User: The target is the Ig-like C1-type domain of human hereditary hemochromatosis protein.

Target sequence: PPLVKVTHHVTSSVTTLRCRALNYYPQNITMKWLKDKQPMDAKEFEPKDVLPNGDGTYQGWITLAVPPGEEQRYTCQVEHPGLDQPLIVIWE

Starting antibody Fv, numbered sequentially along each chain: VH: QITLKESGPTLVKPTQTLTLTCTFSGFPFTRYFVEISWIRQPPGKALEWLASIYALYPNVYNPSLKSRLTVTKDTSKNQVVLTMTNMDPVDTATYYCARGGDYGLEYWGQGTLVTVSS VL: DIQMTQSPSSLSTSVGDRVTITCRASQDIGGYLAWYQQKPGKAPKLLIYDADRLHSGVASRFSGSGSGTDFTFTISSLQPEDVATYFCQQEYIITITFGQGTKLEIK

The two are predicted to dock like this:
Amino acid sequence: PPLVKVTHHVTSSVTTLRCRALNYYPQNITMKWLKDKQPMDAKEFEPKDVLPNGDGTYQGWITLAVPPGEEQRYTCQVEHPGLDQPLIVIWE
Amino acid sequence: QITLKESGPTLVKPTQTLTLTCTFSGFPFTRYFVEISWIRQPPGKALEWLASIYALYPNVYNPSLKSRLTVTKDTSKNQVVLTMTNMDPVDTATYYCARGGDYGLEYWGQGTLVTVSS
Amino acid sequence: DIQMTQSPSSLSTSVGDRVTITCRASQDIGGYLAWYQQKPGKAPKLLIYDADRLHSGVASRFSGSGSGTDFTFTISSLQPEDVATYFCQQEYIITITFGQGTKLEIK
């Protein structure tokens, strides 16, 4: 199953959120952002990227630019065959 | 504030099993995906990662040491326990627990020196 | 497994000098690299994450750069309190590997 982490990177004008899914197999994964607990349309954020780790597992990520100070409104949802139910991860 | 502290024996004999406890505070280990890692450092040598334990993910172990290592948690006591079997003098080191997350290993315990000798 | 190789293994230089330490990864790790400072008898302290981001409370004379396999850690003007051993660590996969360390001393 994937290990999911959410990070943020702040500039003076924008905060970039990144949701990483680590160490998963198979490569099939669904990742999306939720705003105020509602799924965002896929065209509202960058498409996911997926890379092999070199050991038969994968990692992937999605990113989202948000206004500074609004980070708490967003969560990352991950669906994967190795998870019994969708995993929702909030930024700390 | 986030703190971690290692406790356990400072002297063990060869072949014995080492058990170390990491007691932490300032963060819940049940509600968020939090990583606690065990790292050791032989005197004057490099850091060596041993294992990581998560709230909601399987434990991860250093492959070269996996057969000797077990980590467990007791969330009611805010503790993580490392067990390492068949100790040898080369395992003499300072053992640290550290909280990892999105920004590397941000919080470290003070470390505990474990000496393995007859 | 991802191996991290640091260079040099030790370095002796003067207060005020620019210090450069390098770290090479055995595979492309993007920008997922951290740098730590460890003073004698103390636990390591995180200085830099994501290759070039200063951790909170870290002096601005410390910086990092690089991506892929080659990374650089810099102290712009060495201070007496910077005597320590410095380690890199990859953050790309869930297993953790550190560089061998670079011991920094003042002449």

Model: All structures and effects on binding here are computed, not measured, and reflect how a structure prediction model rates the interface.

User: What does Y32P in VH do?

Model: It probably ranks worse, so the starting design remains the template. VH Tyr32, in CDR-H1, has no stable target contact, and proline only grazes target Leu3. VH Arg31 gains contacts with target Ile90 and Trp91, while VL Arg53 loses its hold on target His9. Proline may reshape the loop by restricting its backbone.

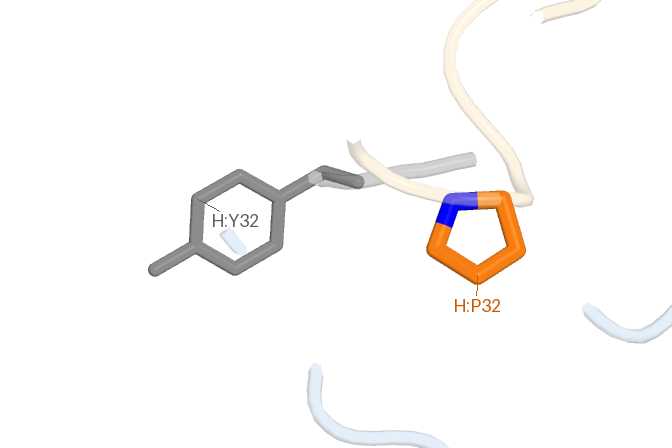
VH Y32P, with the old binder laid onto the new pose, the old side chain gray and the new orange; target residues, blue in other close-ups, are too distant to appear. Throughout, dashed lines are the polar contacts of just the one model drawn; some don't hold up in repeat predictions, and the text doesn't count them.

User: What about VH R31K together with VL Y32F/Y92F?

Model: The combination is predicted to improve binding and becomes the template. In CDR-L1, VL Phe32 gives up tyrosine's hydrogen bond to target Arg18 but rests against target Trp61 as well as Arg20. In CDR-L3, VL Phe92 keeps the backbone hydrogen bonds to target Arg20 and Gln59 and adds packing against Leu51. VH Lys31 brushes target Glu92, where arginine had no lasting contact, and VL Asp50 gains a salt bridge to target Arg18. Removing the hydroxyls may suit this partly nonpolar patch, but no single change can take the credit.

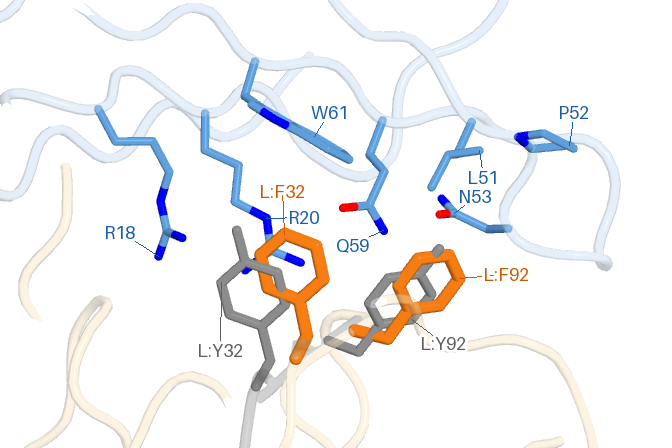
VL Y32F/Y92F with target Arg18, Arg20, Leu51, Gln59 and Trp61.

User: How does VH L56R fare?

Model: It ranks better and is carried forward. Neither leucine nor arginine at this CDR-H2 position holds a contact with the target. Elsewhere, VH Asp102 gains a hydrogen bond to target Trp91, but the contacts offer no direct explanation.

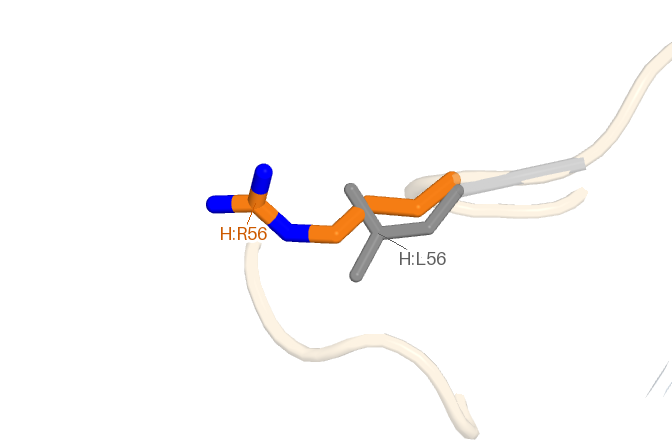
VH L56R, with no target residue near enough to draw.

User: And VH R99Y?

Model: The predicted effect is slightly positive, and the change joins the template. VH Arg99, in CDR-H3, pairs with target Glu92 in the starting design but has no stable contact going into this trial, and tyrosine makes none either. VH Tyr32 leaves target Pro2 and Val4 and forms a backbone hydrogen bond to Glu92, so the small gain may be indirect.

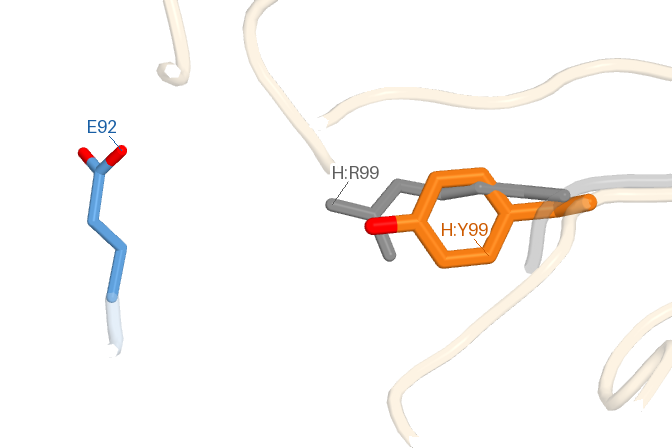
VH R99Y with target Glu92.

User: What happens if VL F32Y restores that hydroxyl?

Model: Predicted binding is essentially unchanged, and the template keeps phenylalanine. Tyrosine still lies against target Arg20, trading the packing against target Trp61 for a hydrogen bond to Arg18. Either aromatic ring seems to serve here.

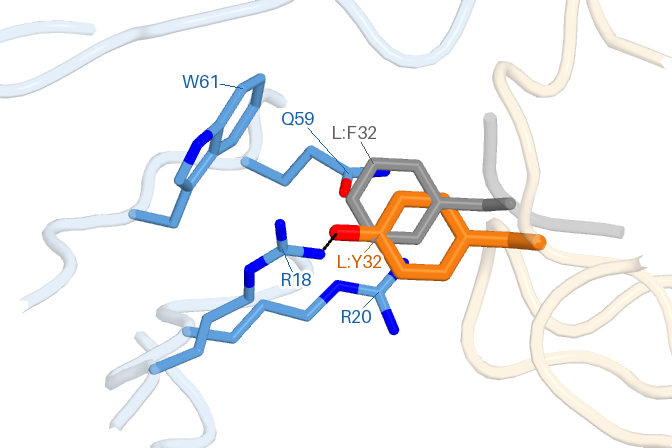
VL F32Y with target Arg18, Arg20, Gln59 and Trp61.

User: What does VL F92H do?

Model: It is predicted to impair binding and is not kept. Histidine preserves the backbone hydrogen bonds to target Arg20 and Gln59 and the contact with Leu51. It adds hydrogen bonds to target Gln59 and the Pro52 backbone, but no longer packs against Gln59. The new polar contacts apparently do not make up for losing a larger, less polar ring.

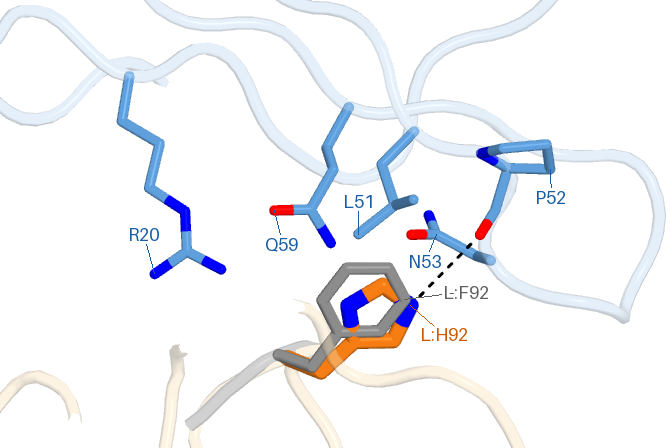
VL F92H with target Arg20, Leu51, Pro52 and Gln59.

User: And next door, VL E91D?

Model: It is predicted to be harmless, with no gain to carry forward. Both residues bond to target Arg20 through their own backbone, which may be why shortening the side chain matters little. A few VH hydrogen bonds drop out elsewhere without an evident cost.

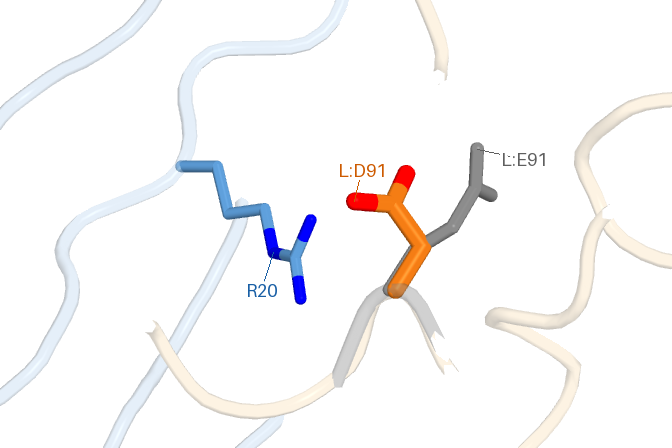
VL E91D with target Arg20.

User: How about VH K31R/D102E with VL I93T?

Model: This trial ranks worse, so the template stands. VH Arg31 adds a salt bridge and a hydrogen bond to target Glu92, which lysine only rests against. In CDR-H3, VH Glu102 retains aspartate's contacts with target Lys5, Thr7 and Trp91 and also reaches His8. VL Thr93 lies against target Asn53, as isoleucine does. Meanwhile, VH Tyr32 shifts off target Val89 and VH Phe33 off target Leu3. Added polar contacts do not guarantee a better design, and this trial cannot show which change is responsible.

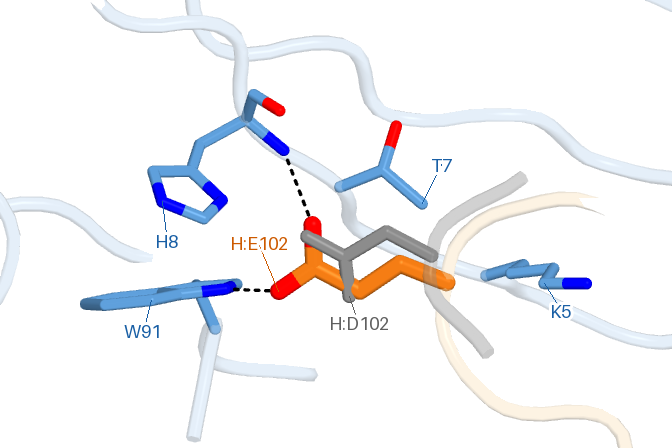
VH D102E with target Lys5, Thr7, His8 and Trp91.

User: What is the effect of VH D102Q?

Model: Predicted binding is reduced, and aspartate stays. VH Asp102 makes a backbone hydrogen bond to target Lys5, sits against Thr7 and hydrogen-bonds to Trp91. Glutamine only skims that surface. A negative charge may help seat the loop near target Lys5, although the template shows no salt bridge between them.

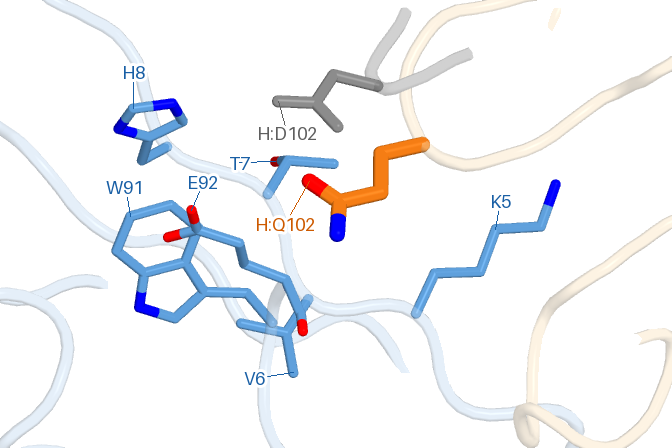
VH D102Q with target Lys5, Val6, Thr7, Trp91 and Glu92.

User: What about VL F32A?

Model: It is predicted to be harmful and is set aside. Alanine loses the ring's contacts with target Arg20 and Trp61, and VH Asp102 and Tyr103 also come away from target Thr7. A methyl group is probably too small to cover the broad faces of arginine and tryptophan.

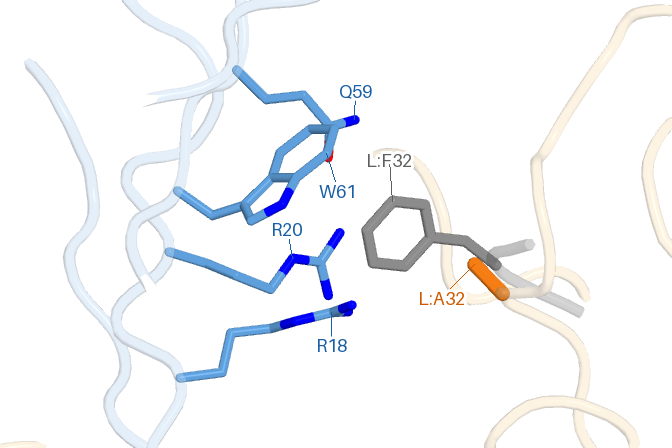
VL F32A with target Arg18, Arg20, Gln59 and Trp61.

User: How does VL Q27H compare?

Model: It ranks about level with the template and is not adopted. VL Gln27, in CDR-L1, hydrogen-bonds to the backbone of target Asn53, whereas histidine makes only glancing contact with target Pro52, Asn53 and Gly54. That bond appears dispensable.

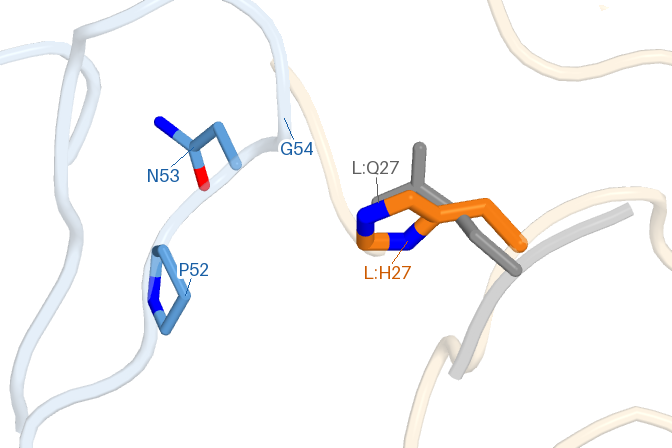
VL Q27H with target Pro52, Asn53 and Gly54.

User: What does VH D102Y do?

Model: The predicted effect is negative, so the template is retained. Tyrosine leans on target Trp91 and bonds to the Glu92 backbone, but gives up aspartate's contacts with target Lys5 and Thr7. Neighbouring VH Gly101 loses its backbone bond to target Lys5 too. The bulky, uncharged ring seems to draw CDR-H3 off this strand.

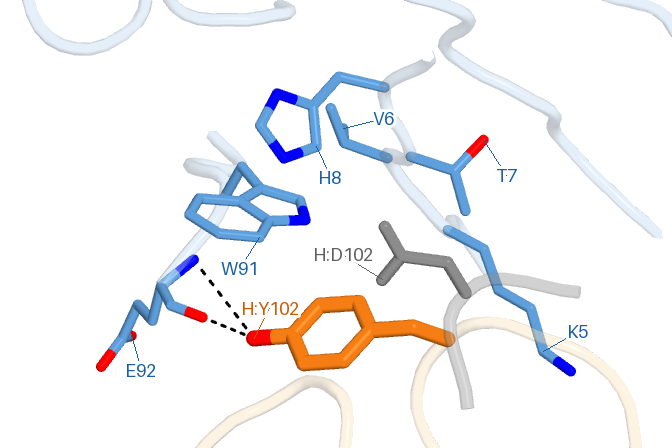
VH D102Y with target Lys5, Thr7, Trp91 and Glu92.

User: And VH Y54I/D102N with VL Y49S?

Model: Together they are predicted to impair binding, and none is kept. VH Ile54, in CDR-H2, meets target Leu3 as tyrosine does. VH Asn102 has only faint contact with target Lys5, Val6 and Thr7 in place of aspartate's hydrogen bonds and packing. In the framework, VL Ser49 loses tyrosine's hydrogen bond to target His9, though VL Arg53 picks one up. Asparagine's loosened hold resembles glutamine's, suggesting a role for charge, but the changes cannot be separated.

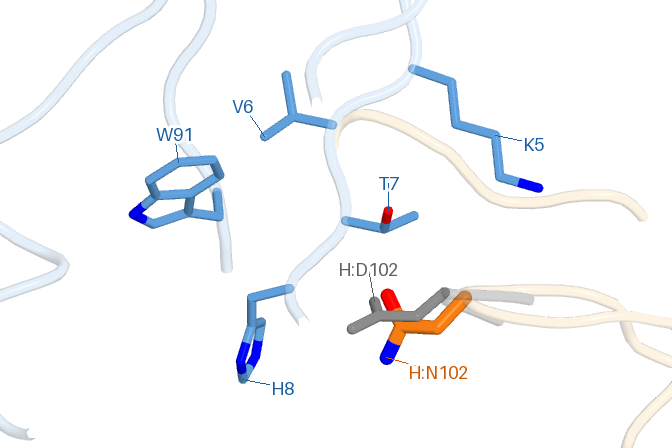
VH D102N with target Lys5, Val6, Thr7, His8 and Trp91.

User: What happens with VL F92Y?

Model: Predicted binding is about the same, and phenylalanine remains. Tyrosine preserves the backbone bonds to target Arg20 and Gln59 and the packing against Leu51 and Gln59, adding a hydrogen bond to the Pro52 backbone. Histidine makes that extra bond too, so the six-membered ring looks like the more important feature.

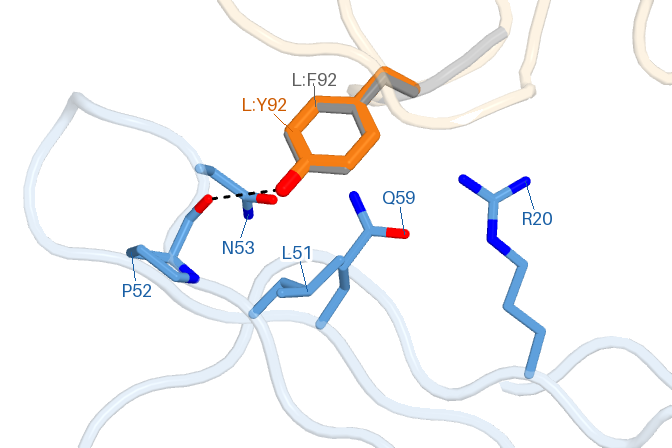
VL F92Y with target Arg20, Leu51, Pro52 and Gln59.

User: How does VH Y57I fare?

Model: It ranks worse and is dropped. VH Tyr57, in CDR-H2, lies against target Leu3 and hydrogen-bonds to Asn23 and the Pro1 backbone. Isoleucine holds none of these contacts, and VH Phe33 and Tyr54 also lose target Leu3. New salt bridges from VH Glu35 and Asp102 to target Lys5 do not compensate. The tyrosine plausibly anchors an aromatic cluster around target Leu3.

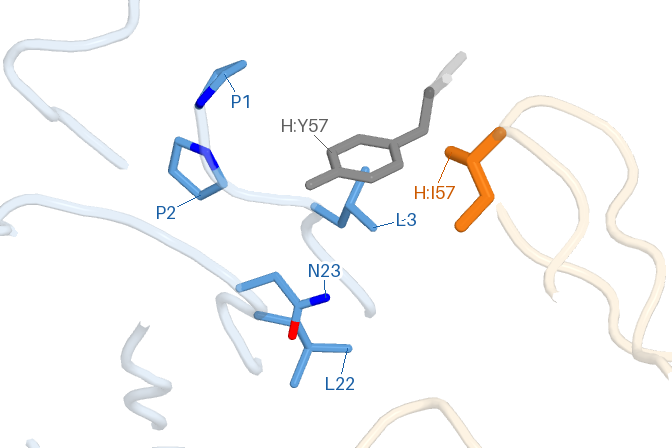
VH Y57I with target Pro1, Pro2, Leu3, Leu22 and Asn23.

User: What does VH K31R do alone?

Model: It is predicted to be harmless, and the template keeps lysine. Both long, basic side chains rest against target Glu92, and arginine forms no salt bridge this time. The two look interchangeable at this CDR-H1 position.

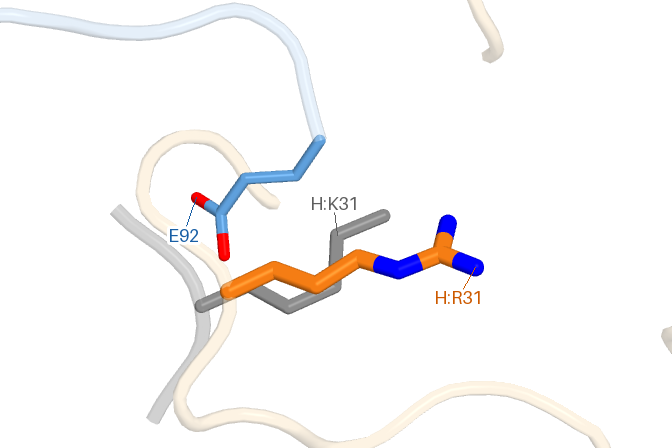
VH K31R with target Glu92.

User: And VH D102E alone?

Model: The predicted effect is neutral, so aspartate stays. Glutamate maintains the contacts with target Lys5, Thr7 and Trp91 and adds packing and hydrogen bonds at His8. Since similarly sized glutamine ranks worse, the charge probably matters more than the length. The poorer ranking of VH K31R/D102E with VL I93T may therefore come from the threonine or from the changes acting together.

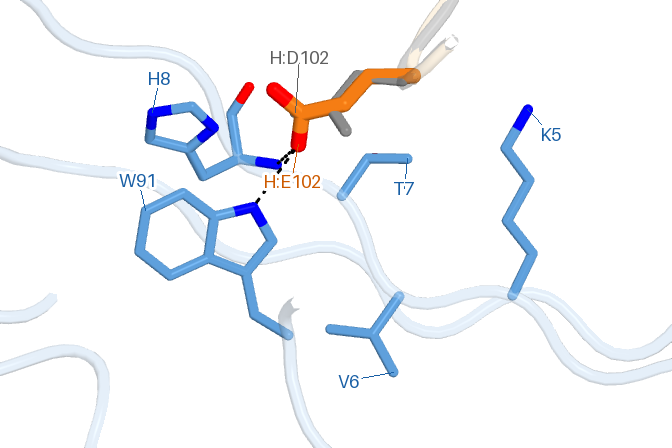
VH D102E with target Lys5, Val6, Thr7, His8 and Trp91.

User: What about VL F92Q?

Model: Predicted binding is sharply reduced, and the change is not kept. Glutamine still touches target Leu51 and finds hydrogen bonds to Asn53 and the Pro52 backbone. It retains the backbone bond to target Gln59, but loses the packing there and the backbone bond to Arg20. With tyrosine level, histidine worse and glutamine far worse, a large ring seems to hold this part of CDR-L3 in place.

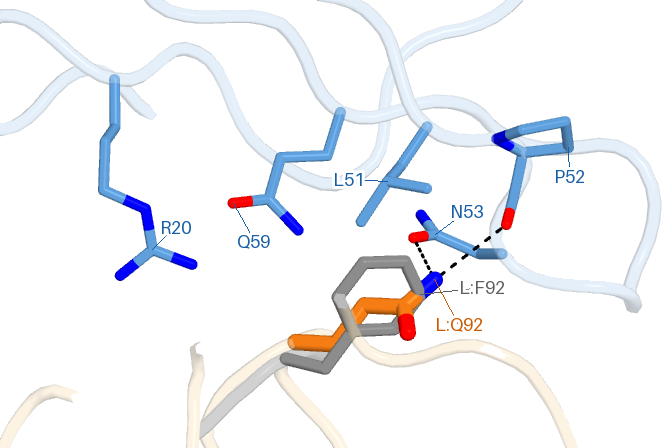
VL F92Q with target Arg20, Leu51, Pro52, Asn53 and Gln59.

User: Which design ranks best overall?

Model: The template carrying VH R31K/L56R/R99Y and VL Y32F/Y92F. It ranks far better than the start, with moderate confidence in its predicted interface. Reversing VH R31K, VL Y32F or VL Y92F individually makes little difference, so their joint gain cannot be assigned to any one of them.

Its sequence is: VH: QITLKESGPTLVKPTQTLTLTCTFSGFPFTKYFVEISWIRQPPGKALEWLASIYARYPNVYNPSLKSRLTVTKDTSKNQVVLTMTNMDPVDTATYYCAYGGDYGLEYWGQGTLVTVSS VL: DIQMTQSPSSLSTSVGDRVTITCRASQDIGGFLAWYQQKPGKAPKLLIYDADRLHSGVASRFSGSGSGTDFTFTISSLQPEDVATYFCQQEFIITITFGQGTKLEIK

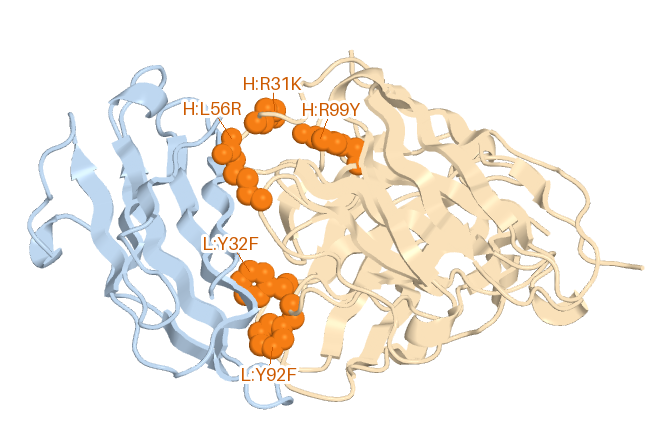
The whole final complex, with the target pale blue, the binder pale orange and side chains that differ from the start as orange spheres.

User: What does this target want from a binder?

Model: The predictions favor aromatic packing from both chains and an acidic residue in CDR-H3. They prefer phenylalanine or tyrosine at VL 92, covering target Leu51 and Gln59 while the binder's backbone bonds to Arg20 and Gln59. Either ring also suits VL 32, against target Arg20. At VH 57 they favor tyrosine, which joins VH Phe33 and Tyr54 around target Leu3 and bonds to Pro1 and Asn23. At VH 102 they favor aspartate or glutamate, engaging target Lys5, Thr7 and Trp91.

Arginine at VH 56 and, slightly, tyrosine at VH 99 are predicted to help without stable contacts of their own. There is room for lysine or arginine at VH 31, glutamine or histidine at VL 27, and either acid at VL 91.

The predictions disfavor histidine and especially glutamine at VL 92, alanine at VL 32, isoleucine at VH 57, glutamine or tyrosine at VH 102, and probably proline at VH 32. In these models, extra hydrogen bonds or salt bridges do not repay the loss of a well-seated phenylalanine or tyrosine ring.